Side-chain replacements in a nanobody against a RepL domain-containing protein

The target was a plasmid replication protein RepL domain-containing protein from unclassified Candidatus Bathyarchaeota.

Target sequence, possibly a single domain: MKVLVRRSGREAQRIIRDIAVLIRNTTWKCGRMERLVVNYLQRQLQRCGRAQTPVKDMLQYFKLSGKQKSEFFEAIKRLEKRHIIKIKEF

Starting nanobody, numbered sequentially along the chain: EVQLVESGGGVVQPGRSLRLSCAASGFTLSSYAMHWVRQAPGKGLEWIGNIHTDGTTNYNPSLKSLVTISRDDSTNTLYLQMNSLRAEDTAIYYCAKLFFFFEPLRPGGPGDYWGKGTLVTVSS

Co-folded model of the target and the binder:
């Protein structure tokens, strides 16, 4: 249905503008994309002293498109549900 | 109000050492991670390294043996010591206060502050 697709698209667009914050420094029981996200945030901590980054920066860094982009957003949702990351508004 | 002013650049012979300074005003250097970045002619920005609030340093692996970053809190000044300089080290050198880190580095985002740079030319 158009409503379901628009809702999914809006969630993805909102998350792109948001900031991902690492809450628990773990990759235990994480899939590949989840590990890439956690590792990227660990690098932010090492470089800037804060384990946080705009979601759009990760998308650009990993050069994701098509199905990989969907897998990325699903990984973000799983990490947030497990309280490994937090998504905070701009 | 935040300002970063690099100095100490100039022409230097290969094999020599050079120390660059970055005078900070409008904020306390030791309260933020601080970065050195360079840009060689016709090339993109290259991250050299940083110094964290606790004094811990991290370096670009390709430059680690050539550079040392330090900070003098009493003068609010950041330093870059460069040794065994080569022609390929010719670049404009910037100090920067970066809020987010992106690879490859990109020109200023929100909350970023950059100095105007100091030119280092390594030539015989």
């Amino acid at each position: 249905m158009k409503v379901l697709v628009r809702r999914s698209g809006r969630e993805a667009q909102r998350i792109i503008r948001d900031i991902a914050v690492l809450i628990r420094n773990t990759t235990w029981k994480c899939g590949r994309m989840e590990r890439l996200v956690v590792n990227y945030l660990q690098r932010q901590l090492q470089r800037c002293g804060r384990a946080q980054t705009p979601v759009k920066d990760m998308l650009q860094y990993f050069k994701l498109s098509g199905k990989q982009k969907s897998e990325f957003f699903e990984a973000i949702k799983r990490l947030e549900k497990r309280h490994i990351i937090k998504i905070k508004e701009f | 109000e935040v300002q970063l002013v690099e100095s100490g650049g100039g022409v230097v012979q290969p094999g020599r050492s050079l120390r660059l300074s970055c005078a900070a005003s409008g904020f306390t250097l030791s309260s933020y991670a601080m970065h050195w970045v360079r840009q060689a002619p016709g090339k993109g920005l290259e991250w050299i390294g940083n110094i964290h609030t606790d004094g811990t340093t991290n370096y670009n692996p390709s430059l680690k043996s050539l550079v040392t970053i330090s900070r003098d809190d009493s003068t609010n000044t950041l330093y870059l010591q460069m040794n065994s300089l080569r022609a390929e080290d010719t670049a404009i050198y910037y100090c920067a206060k970066l809020f987010f880190f992106f690879e490859p580095l990109r020109p200023g985002g929100p909350g970023d502050y950059w100095g105007k740079g100091t030119l280092v030319t390594v030539s015989s």

Every structure and binding outcome described here was predicted by computation, not measured.

Step 1 made the replacement F99I in CDR3, and it ranked worse than the starting design. F99 had rested against target R50 and hydrogen-bonded to it through its own backbone. With isoleucine, no reliable binding arrangement emerged, so there were no new contacts to explain the drop. The starting nanobody remained the working design.

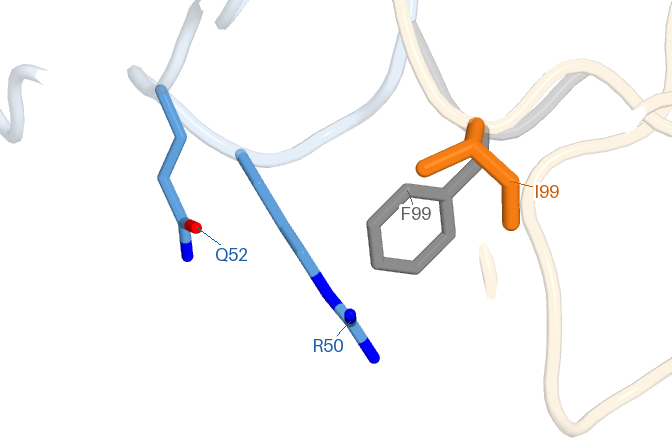
F99I beside target R50 and Q52, with the old side chain gray, the new one orange and target residues blue. These views use one predicted model apiece and draw its polar contacts as dashes; the discussion ignores those that don't recur across predictions.

Step 2 tried F99Q, and predicted affinity increased. The glutamine gave up both interactions with target R50 and only grazed C48. A flexible polar side chain may have suited the edge of the interface, but the contacts alone did not explain the gain. F99Q entered the working design.

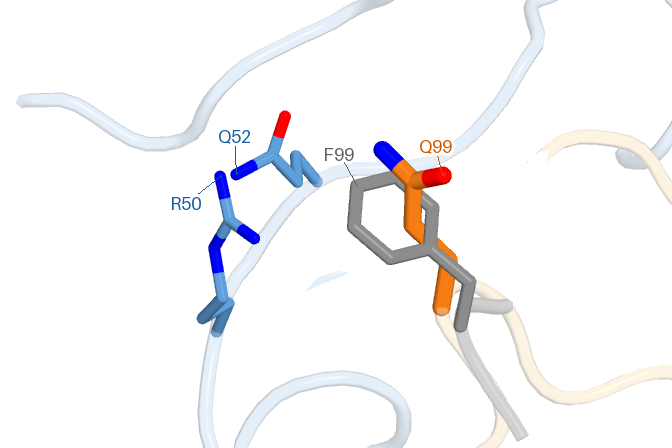
F99Q shown with target R50 and Q52.

In step 3, F101I in CDR3 was predicted to diminish binding sharply. F101 had laid its ring against R47 in a target helix, while its backbone hydrogen-bonded to target Q44. The variant could not be placed with confidence. A flat ring offers arginine a broad surface, which branched isoleucine probably could not match. F101 stayed.

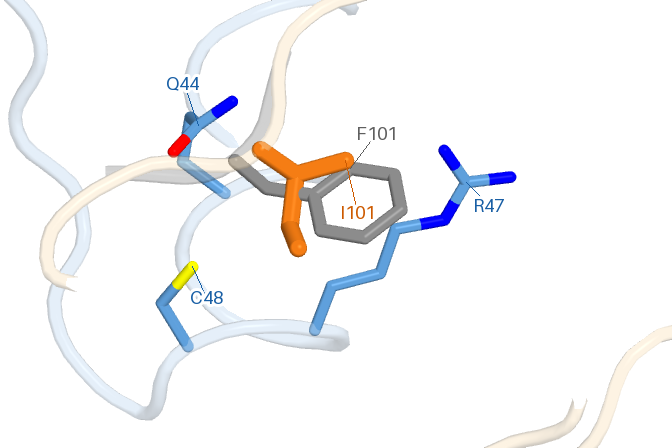
F101I with target Q44, R47 and C48.

Step 4 returned an aromatic ring to CDR3 position 99 with Q99Y, which was expected to hurt. Where glutamine had lightly touched target C48, tyrosine left the complex without a dependable model. Both aromatic residues tried here ranked below glutamine, suggesting that a large ring was no advantage. Q99 was retained.

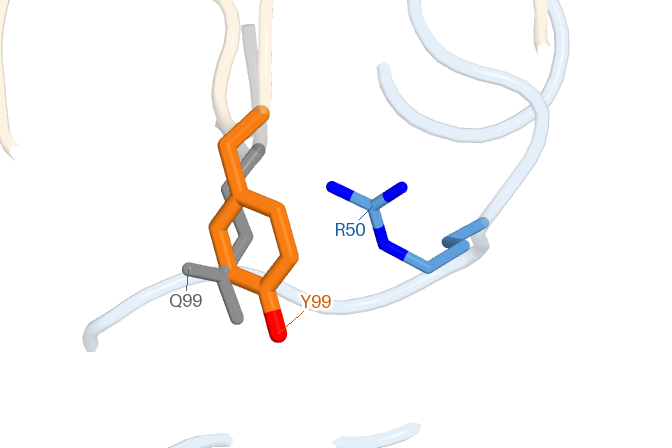
Q99Y next to target R50.

Step 5 moved to CDR2 with H52Y, and the variant ranked far worse. H52 had leaned on target Q46 and hydrogen-bonded to its backbone. The tyrosine variant had no well-defined position on the target, possibly because the longer ring did not fit against the end of the helix. It was discarded.

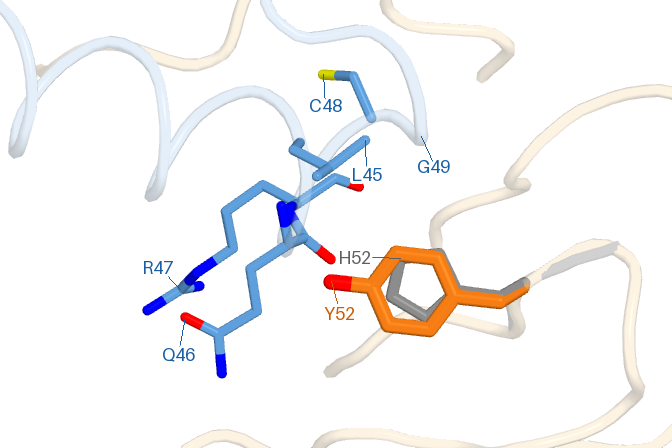
H52Y laid onto the earlier design's pose, with target L45 through G49.

With R106N in CDR3, step 6 brought a large decrease in predicted affinity. R106 had formed a salt bridge with D57 on a target helix. Asparagine is shorter and neutral, so loss of that charge pair was a likely cause, although the new complex was too uncertain to inspect. R106 stayed.

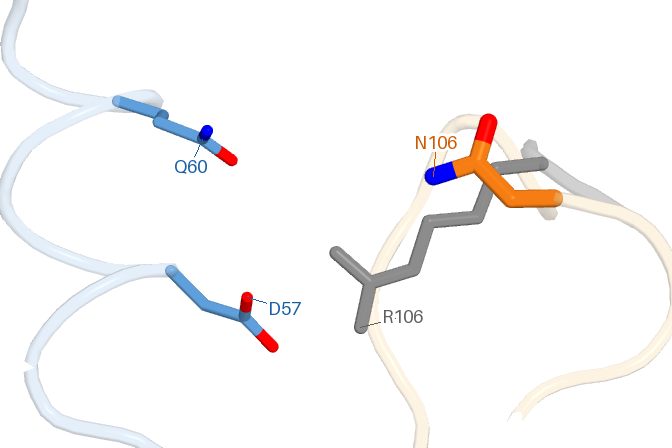
R106N with target D57 and Q60.

Step 7 introduced H52L in CDR2, which was predicted to boost binding. The histidine's contacts with target Q46, including the hydrogen bond, gave way to leucine resting on G49 in the adjoining loop. Glycine leaves its backbone accessible, and a medium-sized nonpolar side chain may have covered it better than either ring. The working design now carried F99Q and H52L.

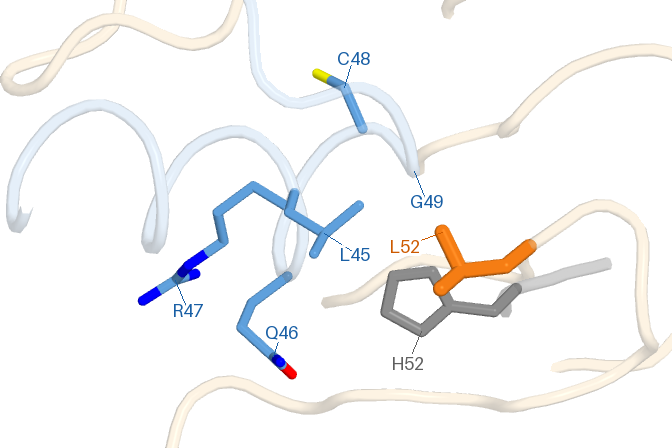
H52L alongside target L45 through G49.

Step 8 combined N58G in CDR2 with F100G in CDR3, and the pair was expected to hurt badly. N58 had hydrogen-bonded to the backbone of target Q46, and F100 had covered target strand residues I19, Q52, T53 and P54. No trustworthy complex was obtained. The glycines removed both side chains and probably loosened the loops, but their effects could not be separated. Neither was kept.

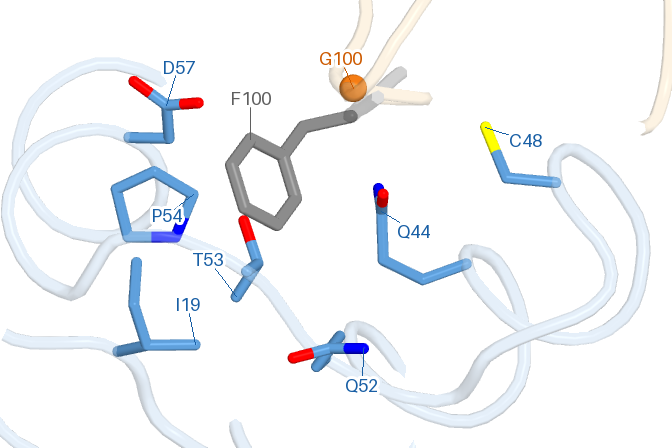
F100G laid onto the earlier design's pose, with target residues including I19, Q52, T53 and P54.

Step 9, Q99I in CDR3, left predicted affinity essentially unchanged. Glutamine had brushed target C48; isoleucine brushed C48 and R50, while binder F100 gained contact with target F90. Isoleucine had ranked worse in step 1, so its effect may have depended on the surrounding sequence, which now included L52. The working design kept Q99.

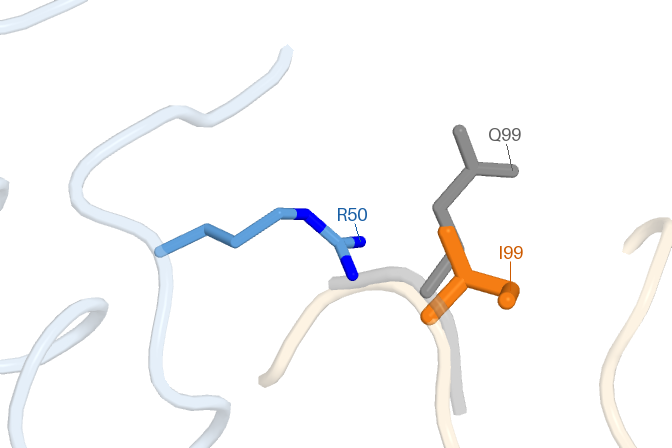
Q99I next to target R50.

In step 10, D54G in CDR2 ranked better. Neither aspartate nor glycine held a consistent contact with the target, so the interface offered no direct explanation. Removing the charge or giving the backbone more freedom might have helped the loop settle. D54G was carried forward.

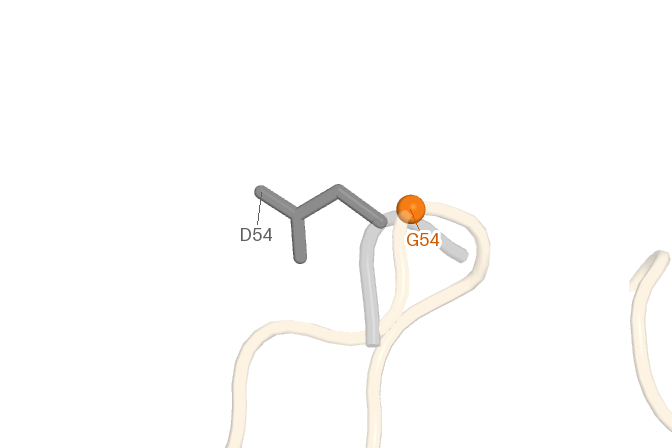
D54G, with no target residue close enough to be drawn.

Step 11 placed N50F in CDR2, and predicted affinity decreased steeply. N50 had hydrogen-bonded to the backbone of target Q46 and R47. Phenylalanine lay against both residues and C48 but could not supply those bonds. Target C48 also lost its contacts with binder A33 and L52 while gaining one with F101. The added bulk apparently disturbed a close polar fit, and N50 was retained.

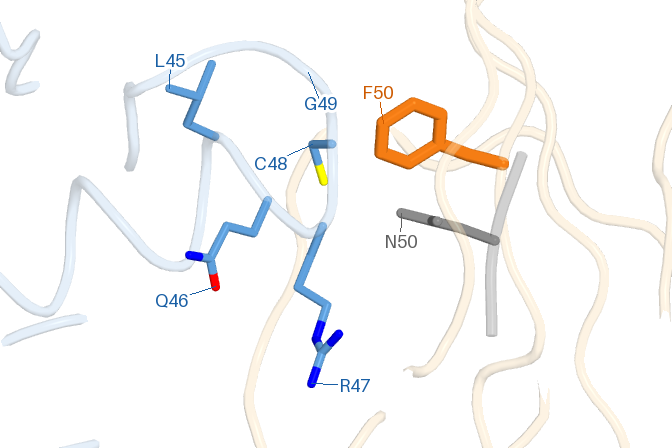
N50F alongside target L45 through G49.

Step 12 tested F101H in CDR3, which ranked far worse. Histidine preserved the backbone hydrogen bond to target Q44 and the contact with R47, and even added a hydrogen bond to R47. Elsewhere, binder N50 lost its bond to the target Q46 backbone. The extra polar interaction seemed a poor substitute for the larger, hydrophobic phenyl ring. The replacement was dropped.

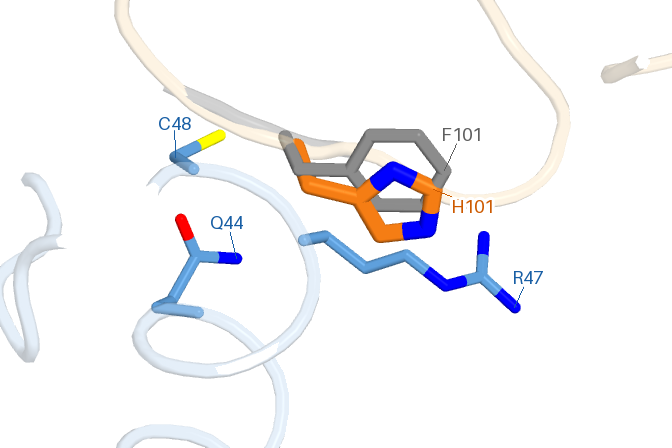
F101H with target Q44, R47 and C48.

Step 13 paired N50V in CDR2 with F100W in CDR3, a combination predicted to diminish binding. Valine touched target R47 but lacked the asparagine's hydrogen bonds to the Q46 and R47 backbone. Tryptophan still covered target I19, Q52, T53 and P54, but missed F90, which F100 reached in the working design. Either loss could have mattered, and neither replacement was adopted.

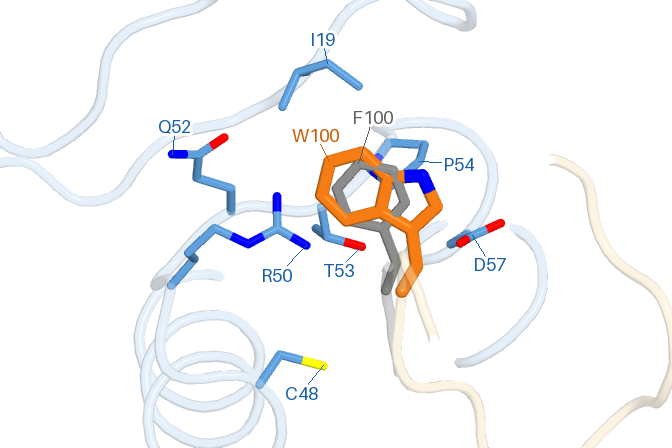
F100W with target residues including I19, Q52, T53 and P54.

In step 14, L52K in CDR2 was expected to hurt considerably. Leucine had by then nestled against both C48 and G49 of the target, whereas lysine only skimmed L45, Q46 and G49. Trading a snug nonpolar contact for a positive charge near an arginine-rich stretch of the target was a plausible cause. L52 stayed.

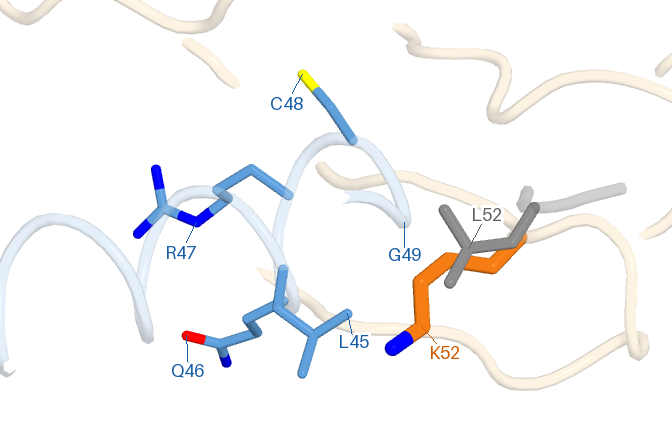
L52K alongside target L45 through G49.

Step 15 made F101Q in CDR3, and predicted affinity decreased greatly. The phenylalanine's interactions with target Q44 and R47 gave way to an uncertain binding arrangement. With isoleucine, histidine and glutamine all ranking far worse, the position appeared to need a side chain both aromatic and hydrophobic. F101 was retained.

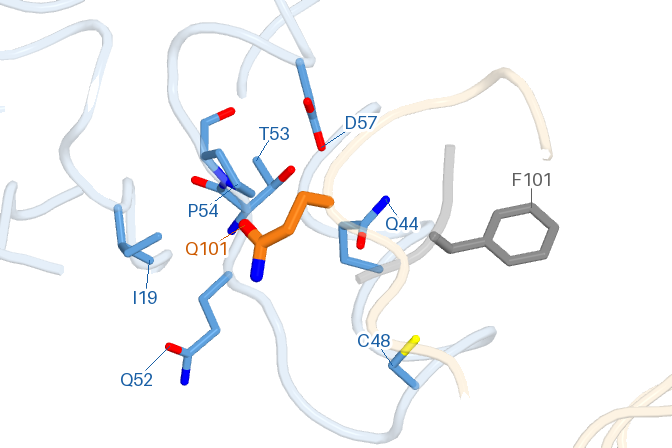
F101Q laid onto the earlier design's pose, with target residues including Q44, C48 and Q52.

Step 16 joined N58T in CDR2 with P107R in CDR3, and together they were expected to help. N58 had lain against target Q46 and hydrogen-bonded to its backbone; threonine made only glancing contact with Q46 and R47. Neither proline nor arginine at binder position 107 engaged the target steadily, and binder E103 lost its salt bridge to target R47. These contacts did not account for the gain, and neither replacement could be credited alone. Both were kept.

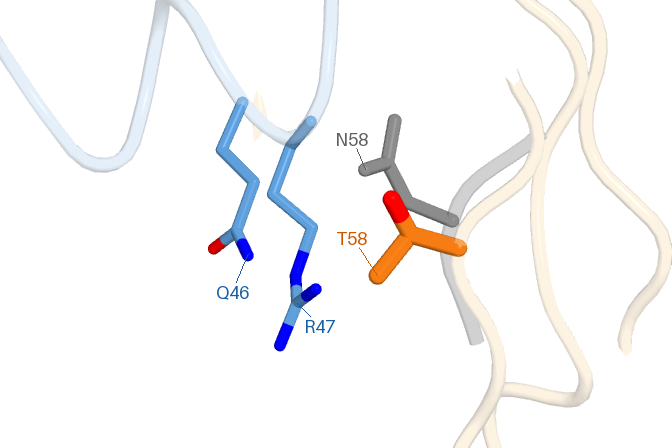
N58T with target Q46 and R47.

The best design overall carried H52L, D54G, N58T, F99Q and P107R. It ranked far better than the starting nanobody, and its interface was predicted with confidence.

Final sequence: EVQLVESGGGVVQPGRSLRLSCAASGFTLSSYAMHWVRQAPGKGLEWIGNILTGGTTTYNPSLKSLVTISRDDSTNTLYLQMNSLRAEDTAIYYCAKLQFFFEPLRRGGPGDYWGKGTLVTVSS

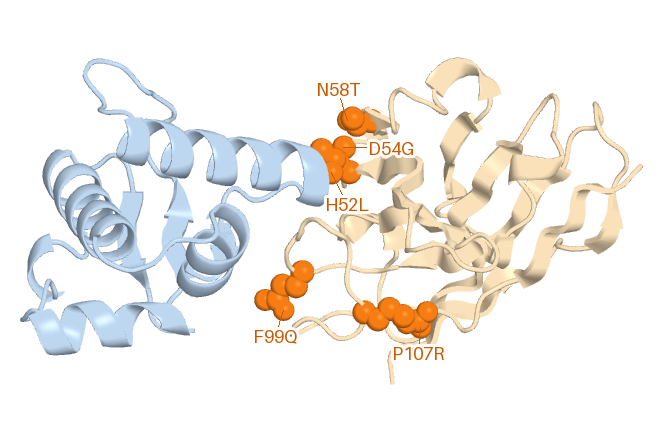
The whole final complex, with the target pale blue, the binder pale orange and side chains that differ from the start as orange spheres.

The predictions favored a binder that closely surrounded target Q44 through G49, where a helix ends in a loop. This called for phenylalanine at binder position 101 against target R47, asparagine at 50 bonding to the Q46 and R47 backbone, and nonpolar leucine at 52 over C48 and G49. Beyond that stretch, they favored binder F100 on the target's strand patch and a positively charged R106 paired with target D57, although F100 was never replaced alone. Binder A33, H35, W47, F102, E103 and P110 also made contacts in the final model but were not varied.

At the margins, the predictions favored glutamine or, alongside L52, isoleucine at binder position 99, glycine at 54, and T58 together with R107. They argued against tyrosine or lysine at 52, a bulky ring at 50 or 99, smaller or more polar side chains at 101, neutral asparagine at 106, and paired glycines at 58 and 100.